# Mutating an antibody Fv against a Botryosphaeriales amidase

The target was peptide-N4-(N-acetyl-beta-glucosaminyl)asparagine amidase A from Botryosphaeriales.

Target sequence, possibly a single domain: MGNGEIVNGHGPLTLQKALDIARDNESGVDPSVYAFLQRELQSVWSKLLAQPDDYVFTRDEFGLFNYFRQQYDGNEVATKAVQRFWNHYRNADPASRG

Starting Fv, with heavy (HC) and light (LC) chains each numbered sequentially: VH: QVQLKQSDAELVKPGASVKISCKASGYKFTYYFMHWVKQKPEQGLDWIGYIDPADGFIKYNEKFKDKVTLTADKSSSTASMHLNSLTSEDSAVYFCKRDEFYYDYWGQGTTLTVSS VL: DILMTQSHKFMSTSVGDRVSITCKASQDISDELAWYQQKPGRSPKVLIYSASRRRTGVPDRFTGSGSGTDFTLTISNVQSEDLTDYFCQQYYSSSETFGVGTKLELK

In silico complex, binder last:
Amino acid sequence: MGNGEIVNGHGPLTLQKALDIARDNESGVDPSVYAFLQRELQSVWSKLLAQPDDYVFTRDEFGLFNYFRQQYDGNEVATKAVQRFWNHYRNADPASRG
Amino acid sequence: QVQLKQSDAELVKPGASVKISCKASGYKFTYYFMHWVKQKPEQGLDWIGYIDPADGFIKYNEKFKDKVTLTADKSSSTASMHLNSLTSEDSAVYFCKRDEFYYDYWGQGTTLTVSS
Amino acid sequence: DILMTQSHKFMSTSVGDRVSITCKASQDISDELAWYQQKPGRSPKVLIYSASRRRTGVPDRFTGSGSGTDFTLTISNVQSEDLTDYFCQQYYSSSETFGVGTKLELK
């Protein structure tokens, strides 16, 4: 996600910026930032479900999924996707990027 | 809240071995790699390696592969680094850090002093 | 491993100045570079990620630029509390490597 939705008082939101805001404000996240993150999560979840055995999260998608991970505790599709992300990451050494 | 609490400073003699621990709390220990970094004042930060607590997979910086052994204990949410055959070159501050790429958490550091 | 080179171990400056600290990667790492500040006796703190994105709470006087192999951290209007150590780090590879650091000192 290169360029995100513009939120009043924040300028353009990207997934990375929205996650930073959410992670740094554990006592209360700006509702519009949270709503942005939930829409992004739904999009990532849809991509995962389209290829439940093969989809590899990007790093930003992993971060987003992990922020909401309590919602997926015990979910087998989510668990395998997280394992697949880390396996892909550790196999993508300096000569290539996975 | 995420915390990485490292074991206390160590003063040891050359030739000895030491274990530095890093206890994680506030997150699912098995979801993130745990990295270790060495810092000497004049040499900056040296990446030592990481362990995946989920399955025990380890990747070492080649420079440290014969010096360091990484372990992780799921039941105590504790990552540990064992250093063997200590010399004065091993005197440094050692940090654990959780792998979150552009967003990471560091332990407070453990000072190791190797002195005869 | 990807080598991260900071060409200056020490840089001298004055409060109010503008300084630029450089970092070069031995291969293309896209924008997957972070800048850290470290004060004596403290753990490193992320200032900039994705080469140019300021972490929440970091003053506007810190800016990051570059992509590929050449990266710059610029500090405008240097404050006395900025006179400390700065490291670059790549996270393109799981073998996350650091520059040796640049110490910013009072001239």

All structures and binding effects described here were predicted by a model, and none was measured in an experiment.

## HC Y103W and LC R55H

The first mutant combined HC Y103W with LC R55H, and predicted binding was essentially unchanged. HC Y103, in CDR-H3, had rested against target residues D20 and R23 and hydrogen-bonded to target D24 and the backbone of D20. Tryptophan kept only the R23 contact, while histidine in CDR-L2 gave up a salt bridge to D24. New packing elsewhere, including HC K28 and HC Y31 against target Q70, may have offset these losses. The starting design remained the running best.

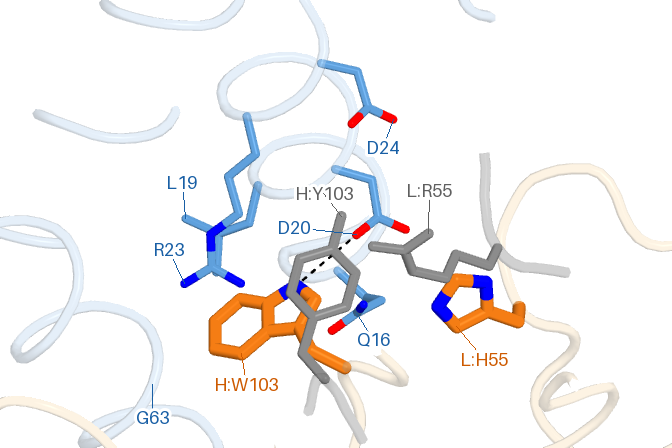
HC Y103W and LC R55H near target D20, R23 and D24, with old side chains in gray, new ones in orange and target residues in blue. Only one of the repeated predictions is pictured each time, with dashes for its possible hydrogen bonds; a bond that most other predictions lack is treated as absent in the text.

## HC Y31R

On its own, HC Y31R was predicted to be neutral. The CDR-H1 tyrosine had lain against target R69 and used its backbone to hydrogen-bond to target W86. The arginine could not be placed reliably, so the contacts did not explain why it was tolerated. The mutation was not kept.

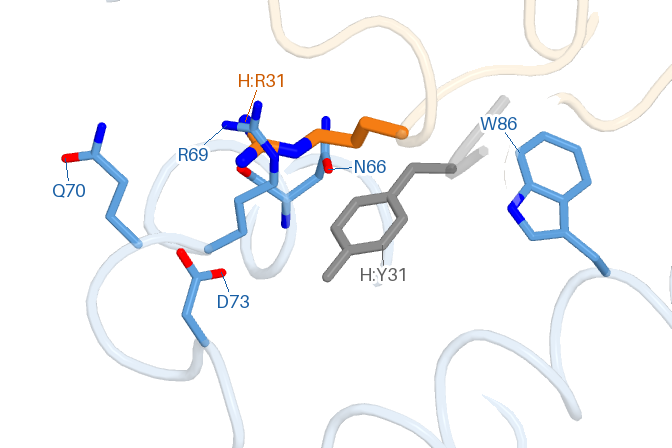
HC Y31R overlaid on the earlier design's pose, with target N66, R69, Q70, D73 and W86.

## HC Y50F and HC Y103W

When HC Y103W was paired with HC Y50F, the modelled interface improved. Tryptophan traded the tyrosine's hydrogen bonds for packing along target L19, D20 and R23, a helical stretch that could suit a broad ring, and LC T56 picked up a hydrogen bond to target D24. HC position 50, in CDR-H2, only grazed target R90 with or without its hydroxyl.

Neither mutation was tested alone, so the credit could not be divided. Both were carried forward in the new running best.

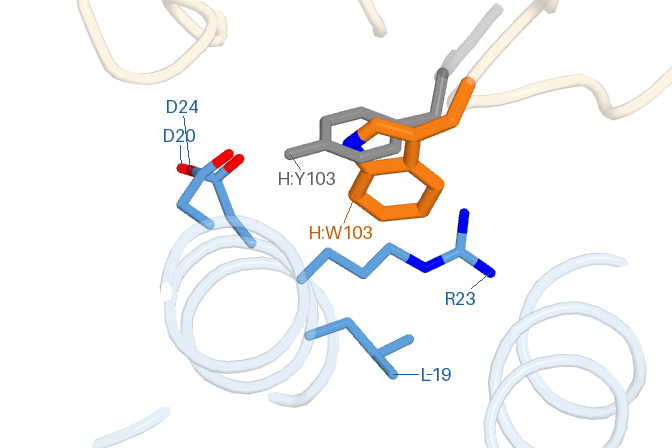
HC Y103W beside target L19, D20, R23 and D24.

## HC F33L and LC Y49R

Adding HC F33L and LC Y49R gave a predicted gain. In CDR-H1, phenylalanine had touched target W86, Y89 and R90, and the smaller leucine held on to just the two aromatic residues. The framework residue LC Y49 had packed against target D20 and hydrogen-bonded to it, whereas arginine found no consistent partner in this model.

Both sites thus lost contacts, and the benefit may have come indirectly, as HC Y102 settled against target Q16 and LC Y92 against target R97. This mutant became the running best.

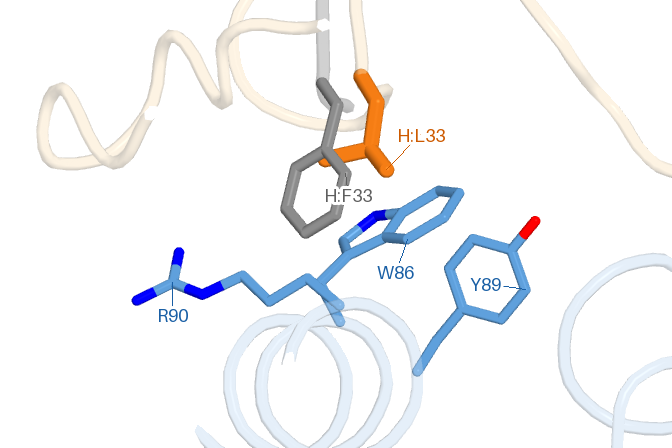
HC F33L with target W86, Y89 and R90.

## HC F57Q

The HC F57Q mutant was expected to be a stronger binder. Glutamine leaned on target R90 as phenylalanine had, and a flexible polar side chain may have been a better neighbour for that charged residue. Around it, HC K59 gained a hydrogen bond to the backbone of target R90, HC F50 reached target Y89, and the HC Y31 backbone bonded to target N66.

The gain came even though HC D52 and HC D55 lost their salt bridges to R90. HC F57Q joined the running best.

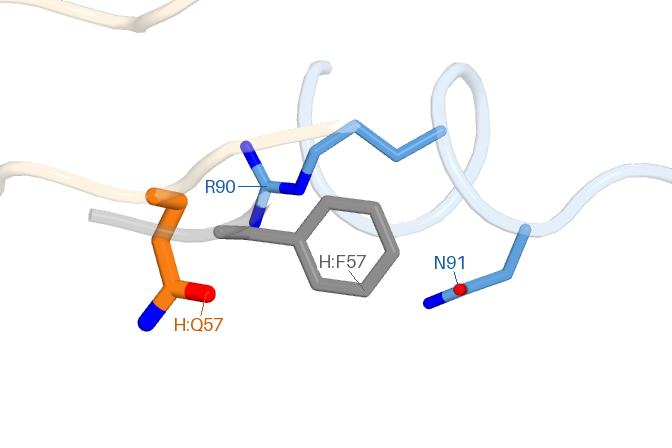
HC F57Q next to target R90 and N91.

## HC E100H and HC F101M

Mutating adjacent CDR-H3 residues, HC E100H and HC F101M, produced a large predicted loss. Glutamate had formed a salt bridge with target R23 and a hydrogen bond with N66, but histidine, which lacks the negative charge, made no lasting contact. Methionine reached the same target residues as phenylalanine: R59, F62, F85, W86 and Y89.

The missing charge pair was the more visible explanation, although a flexible chain might also fill an aromatic site less well than a ring. Both mutations were discarded.

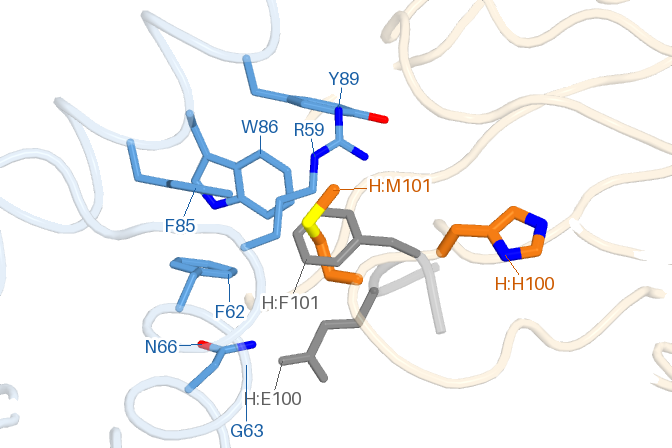
HC E100H and HC F101M among target R59, F62, N66, F85, W86 and Y89.

## HC Y32P, HC K59R and LC Y92R

With HC Y32P, HC K59R and LC Y92R together, the modelled interface deteriorated sharply. LC Y92, in CDR-L3, had packed against target P94 and R97 while its backbone bonded to target R59 and R97. Arginine retained only the bond to target R59, and LC E32 lost its salt bridge to R97. An extra positive charge was plausibly unwelcome beside these target arginines.

HC K59R preserved the bond to the target R90 backbone. Proline may have distorted CDR-H1, where HC Y31 lost its backbone bond to target N66. The running best was retained.

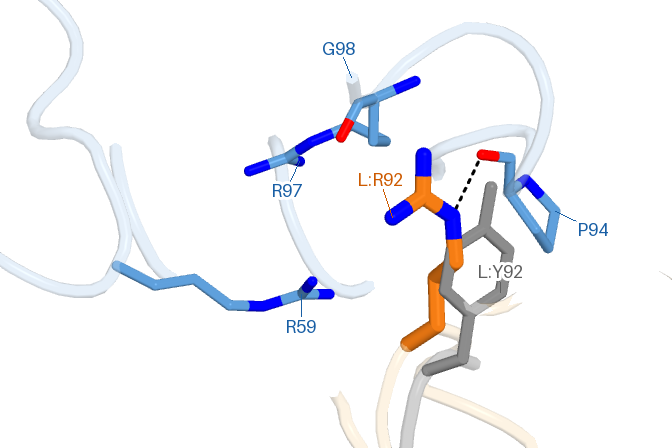
LC Y92R near target R59, P94 and R97.

## HC Y31R and HC Y105G

The combination of HC Y31R and HC Y105G was predicted to be strongly deleterious. By this stage HC Y31 made backbone hydrogen bonds to target N66 and R69, lay against R69 and Q70, and hydrogen-bonded to D73. HC Y105 had no stable contact with the target.

The placement of both new residues was uncertain, leaving the cause open. HC Y31 may have had more to lose than when the same mutation was neutral, or glycine may have loosened CDR-H3. Neither was adopted.

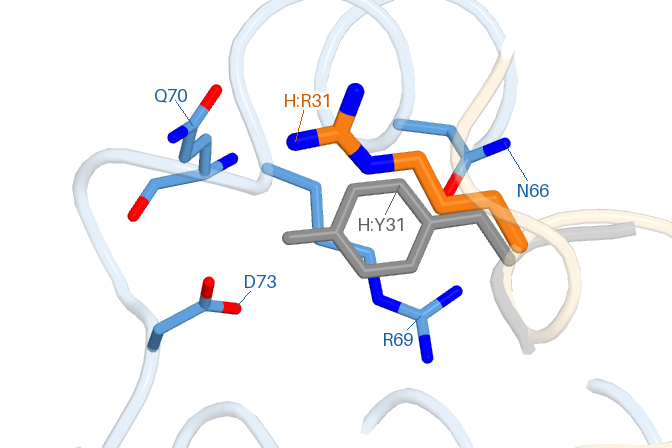
HC Y31R superimposed on the earlier design's pose, beside target N66, R69, Q70 and D73.

## HC Y31K and LC Y92A

Predicted binding was greatly reduced by HC Y31K with LC Y92A. Lysine still contacted target N66 and R69 but no longer Q70 or D73. Alanine kept the contact with target P94 and the backbone bond to R97, yet lost the packing against R97 and the bond to target R59. LC T56 also let go of target D24.

Removing two broad rings probably cost useful contact surface, though their shares could not be separated. The mutant was set aside.

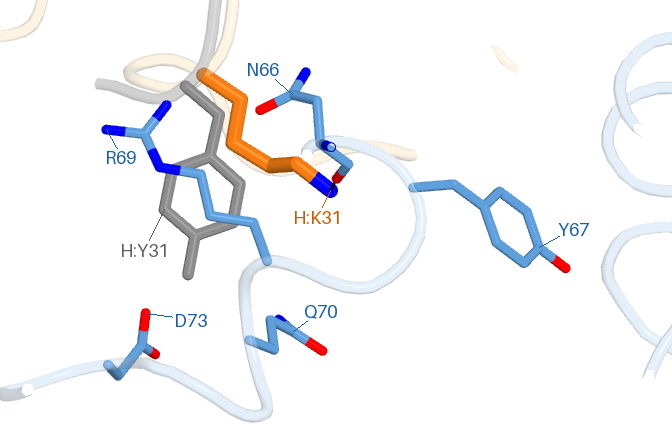
HC Y31K with target N66, R69, Q70 and D73.

## HC D99S, LC R49Y and LC S50T

A mutant carrying HC D99S, the reversion LC R49Y and LC S50T gave a large predicted gain. In the running best, LC R49 had come to form a salt bridge with target D20, and tyrosine replaced this with packing and a hydrogen bond. LC T50 hydrogen-bonded to target Q16, which serine had only brushed. In CDR-H3, HC Y102 gained packing and a hydrogen bond with target D20, and HC E100 met target F62.

HC position 99 had no persistent target contact before or after, so any contribution was probably indirect, perhaps through loop shape or the removal of a charge. All three mutations entered the running best.

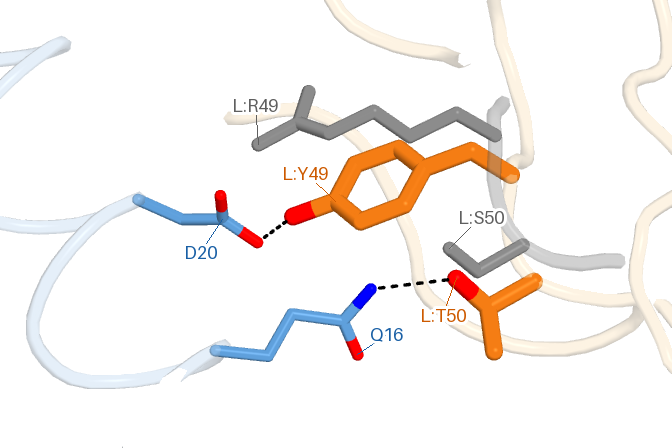
LC R49Y and LC S50T beside target Q16 and D20.

## LC R53Y

LC R53Y left predicted binding about the same. The CDR-L2 arginine had rested on target K17 and formed a salt bridge with D20. Tyrosine kept the K17 contact and exchanged the bridge for packing against target Q16, apparently an even trade. The running best kept its arginine.

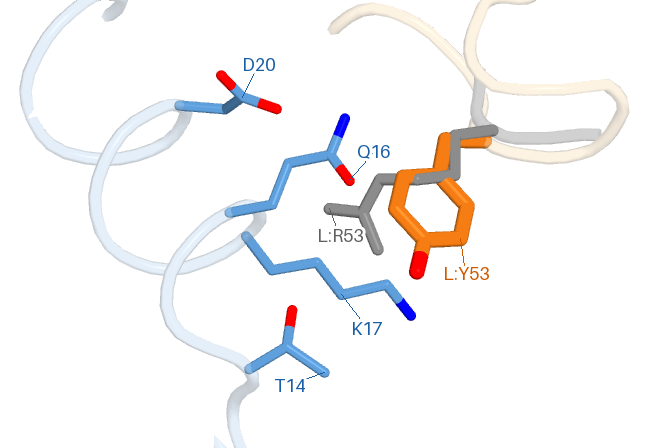
LC R53Y near target Q16, K17 and D20.

## HC F101S

The single mutant HC F101S was expected to be a much weaker binder. Phenylalanine had nestled among target R59, F62, F85, W86 and Y89, whereas serine scarcely reached R59. The binding pose shifted, and HC L33 and HC F50 both lost contact with target Y89.

New polar contacts to target R90 and D60 did not compensate, which suggested that this aromatic cluster needed a large hydrophobic partner. Phenylalanine was retained.

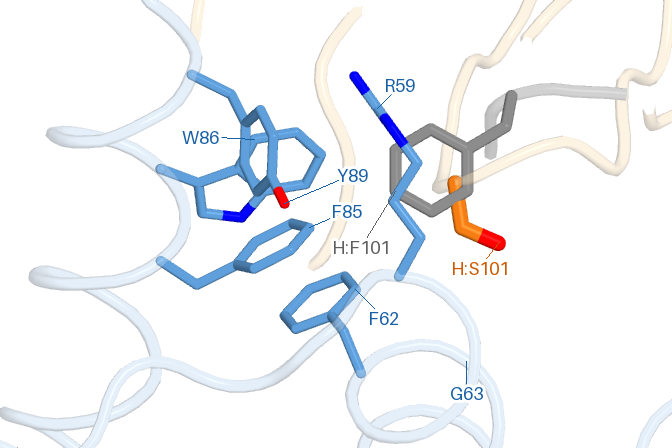
HC F101S among target R59, F62, F85, W86 and Y89.

## HC F50W and LC Y92Q

HC F50W with LC Y92Q caused the modelled interface to deteriorate markedly. HC F50 had touched target Y89 and R90, but the bulkier tryptophan touched only R90, and HC L33 also came away from Y89. At LC position 92, glutamine kept the backbone bond to target R59 and lost the tyrosine's contacts with P94 and R97. Either disturbance could have accounted for the result, and neither mutation was carried forward.

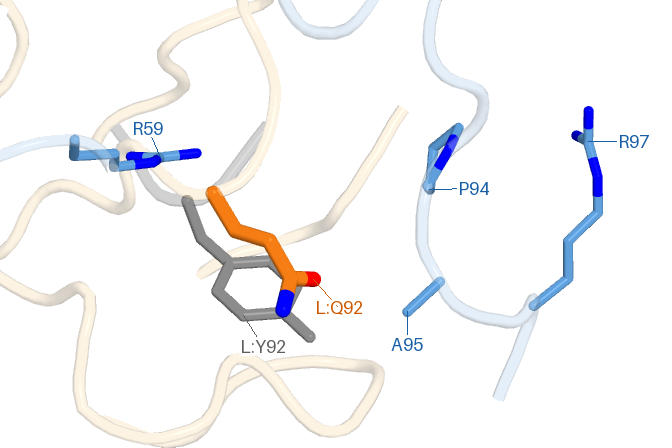
LC Y92Q with target R59, P94 and R97.

## LC S94K

A large predicted loss followed from LC S94K alone. The CDR-L3 serine had sat against target Y89 and hydrogen-bonded to its backbone. Lysine touched both W86 and Y89 but lost that bond. Meanwhile HC L33 and HC F50 parted from target Y89, and HC K59 from the target R90 backbone.

The long, charged side chain probably crowded a site shared by both antibody chains. Serine stayed in the running best.

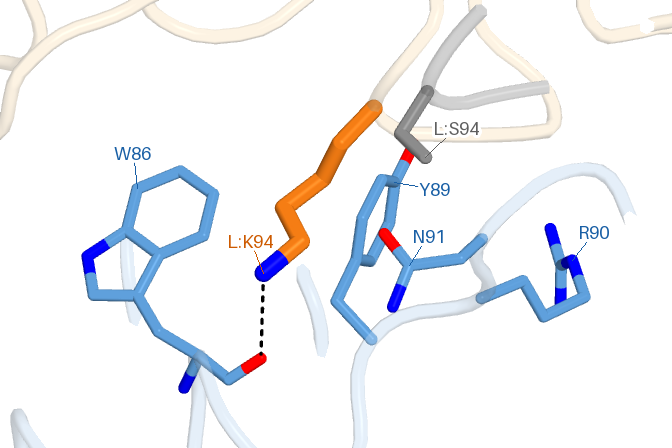
LC S94K beside target W86, Y89 and R90.

## HC L33D and HC W103Y

Together, HC L33D and the reversion HC W103Y were predicted to be highly deleterious. Aspartate formed a salt bridge with target R90 but abandoned leucine's packing against W86 and Y89. Tyrosine touched only target R23, where tryptophan had spanned D20, R23 and D24. HC F101 also lost target F62.

The new charge pair seemed a poor exchange for packing at two sites, although the blame could not be apportioned. The running best did not change.

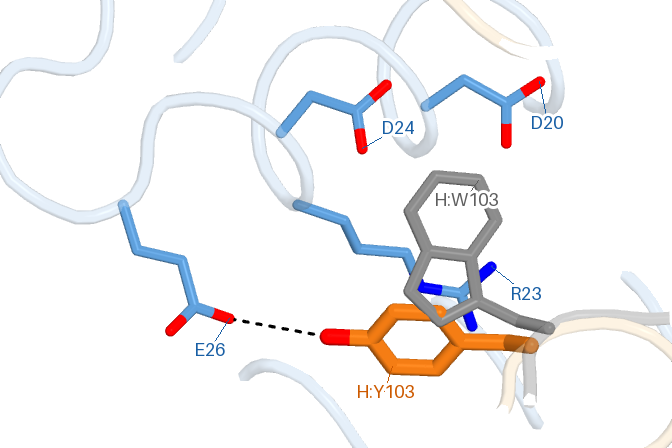
HC W103Y near target D20, R23, D24 and E26.

## The resulting design

The best design overall carried HC F33L, HC Y50F, HC F57Q, HC D99S, HC Y103W and LC S50T, with LC position 49 back at its original tyrosine. Its interface was modelled with confidence, and it was expected to be a much stronger binder than the starting Fv.

Final sequence: VH: QVQLKQSDAELVKPGASVKISCKASGYKFTYYLMHWVKQKPEQGLDWIGFIDPADGQIKYNEKFKDKVTLTADKSSSTASMHLNSLTSEDSAVYFCKRSEFYWDYWGQGTTLTVSS VL: DILMTQSHKFMSTSVGDRVSITCKASQDISDELAWYQQKPGRSPKVLIYTASRRRTGVPDRFTGSGSGTDFTLTISNVQSEDLTDYFCQQYYSSSETFGVGTKLELK

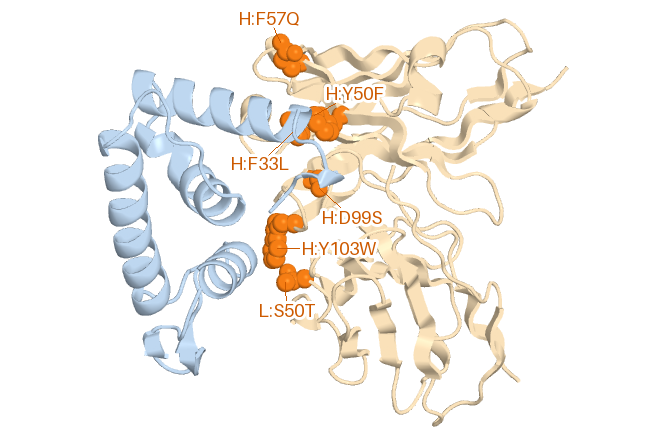
The whole final complex, with the target in pale blue, the binder in pale orange and side chains that differ from the start as orange spheres.

## What this target wanted from a binder

The predictions favored hydrophobic packing against target F62, F85, W86 and Y89, supplied by a large ring at HC F101 with support from HC L33 and HC F50. Nearby, they preferred a small hydrogen-bonding serine to lysine at LC position 94, and glutamine to phenylalanine at HC position 57.

Along the target helix from Q16 to D24, the favored design mixed aromatic and polar contacts. HC W103, HC Y102 and LC Y49 supplied rings, LC T50 and LC T56 supplied hydrogen bonds, and the acidic HC E100 paired with target R23. Elsewhere, HC Y31 covered target R69 and Q70, LC Y92 covered target P94 and R97, and LC E32 bridged target R59 and R97. These assignments were less certain, since they rested on combined mutations or on contacts alone.

The predictions argued against shrinking HC F101, crowding target Y89, or giving up the ring of LC Y92. Salt bridges to target R90 appeared in several mutants with much weaker predicted binding and did not rescue them, so preserving the packing around Y89 looked like the higher priority.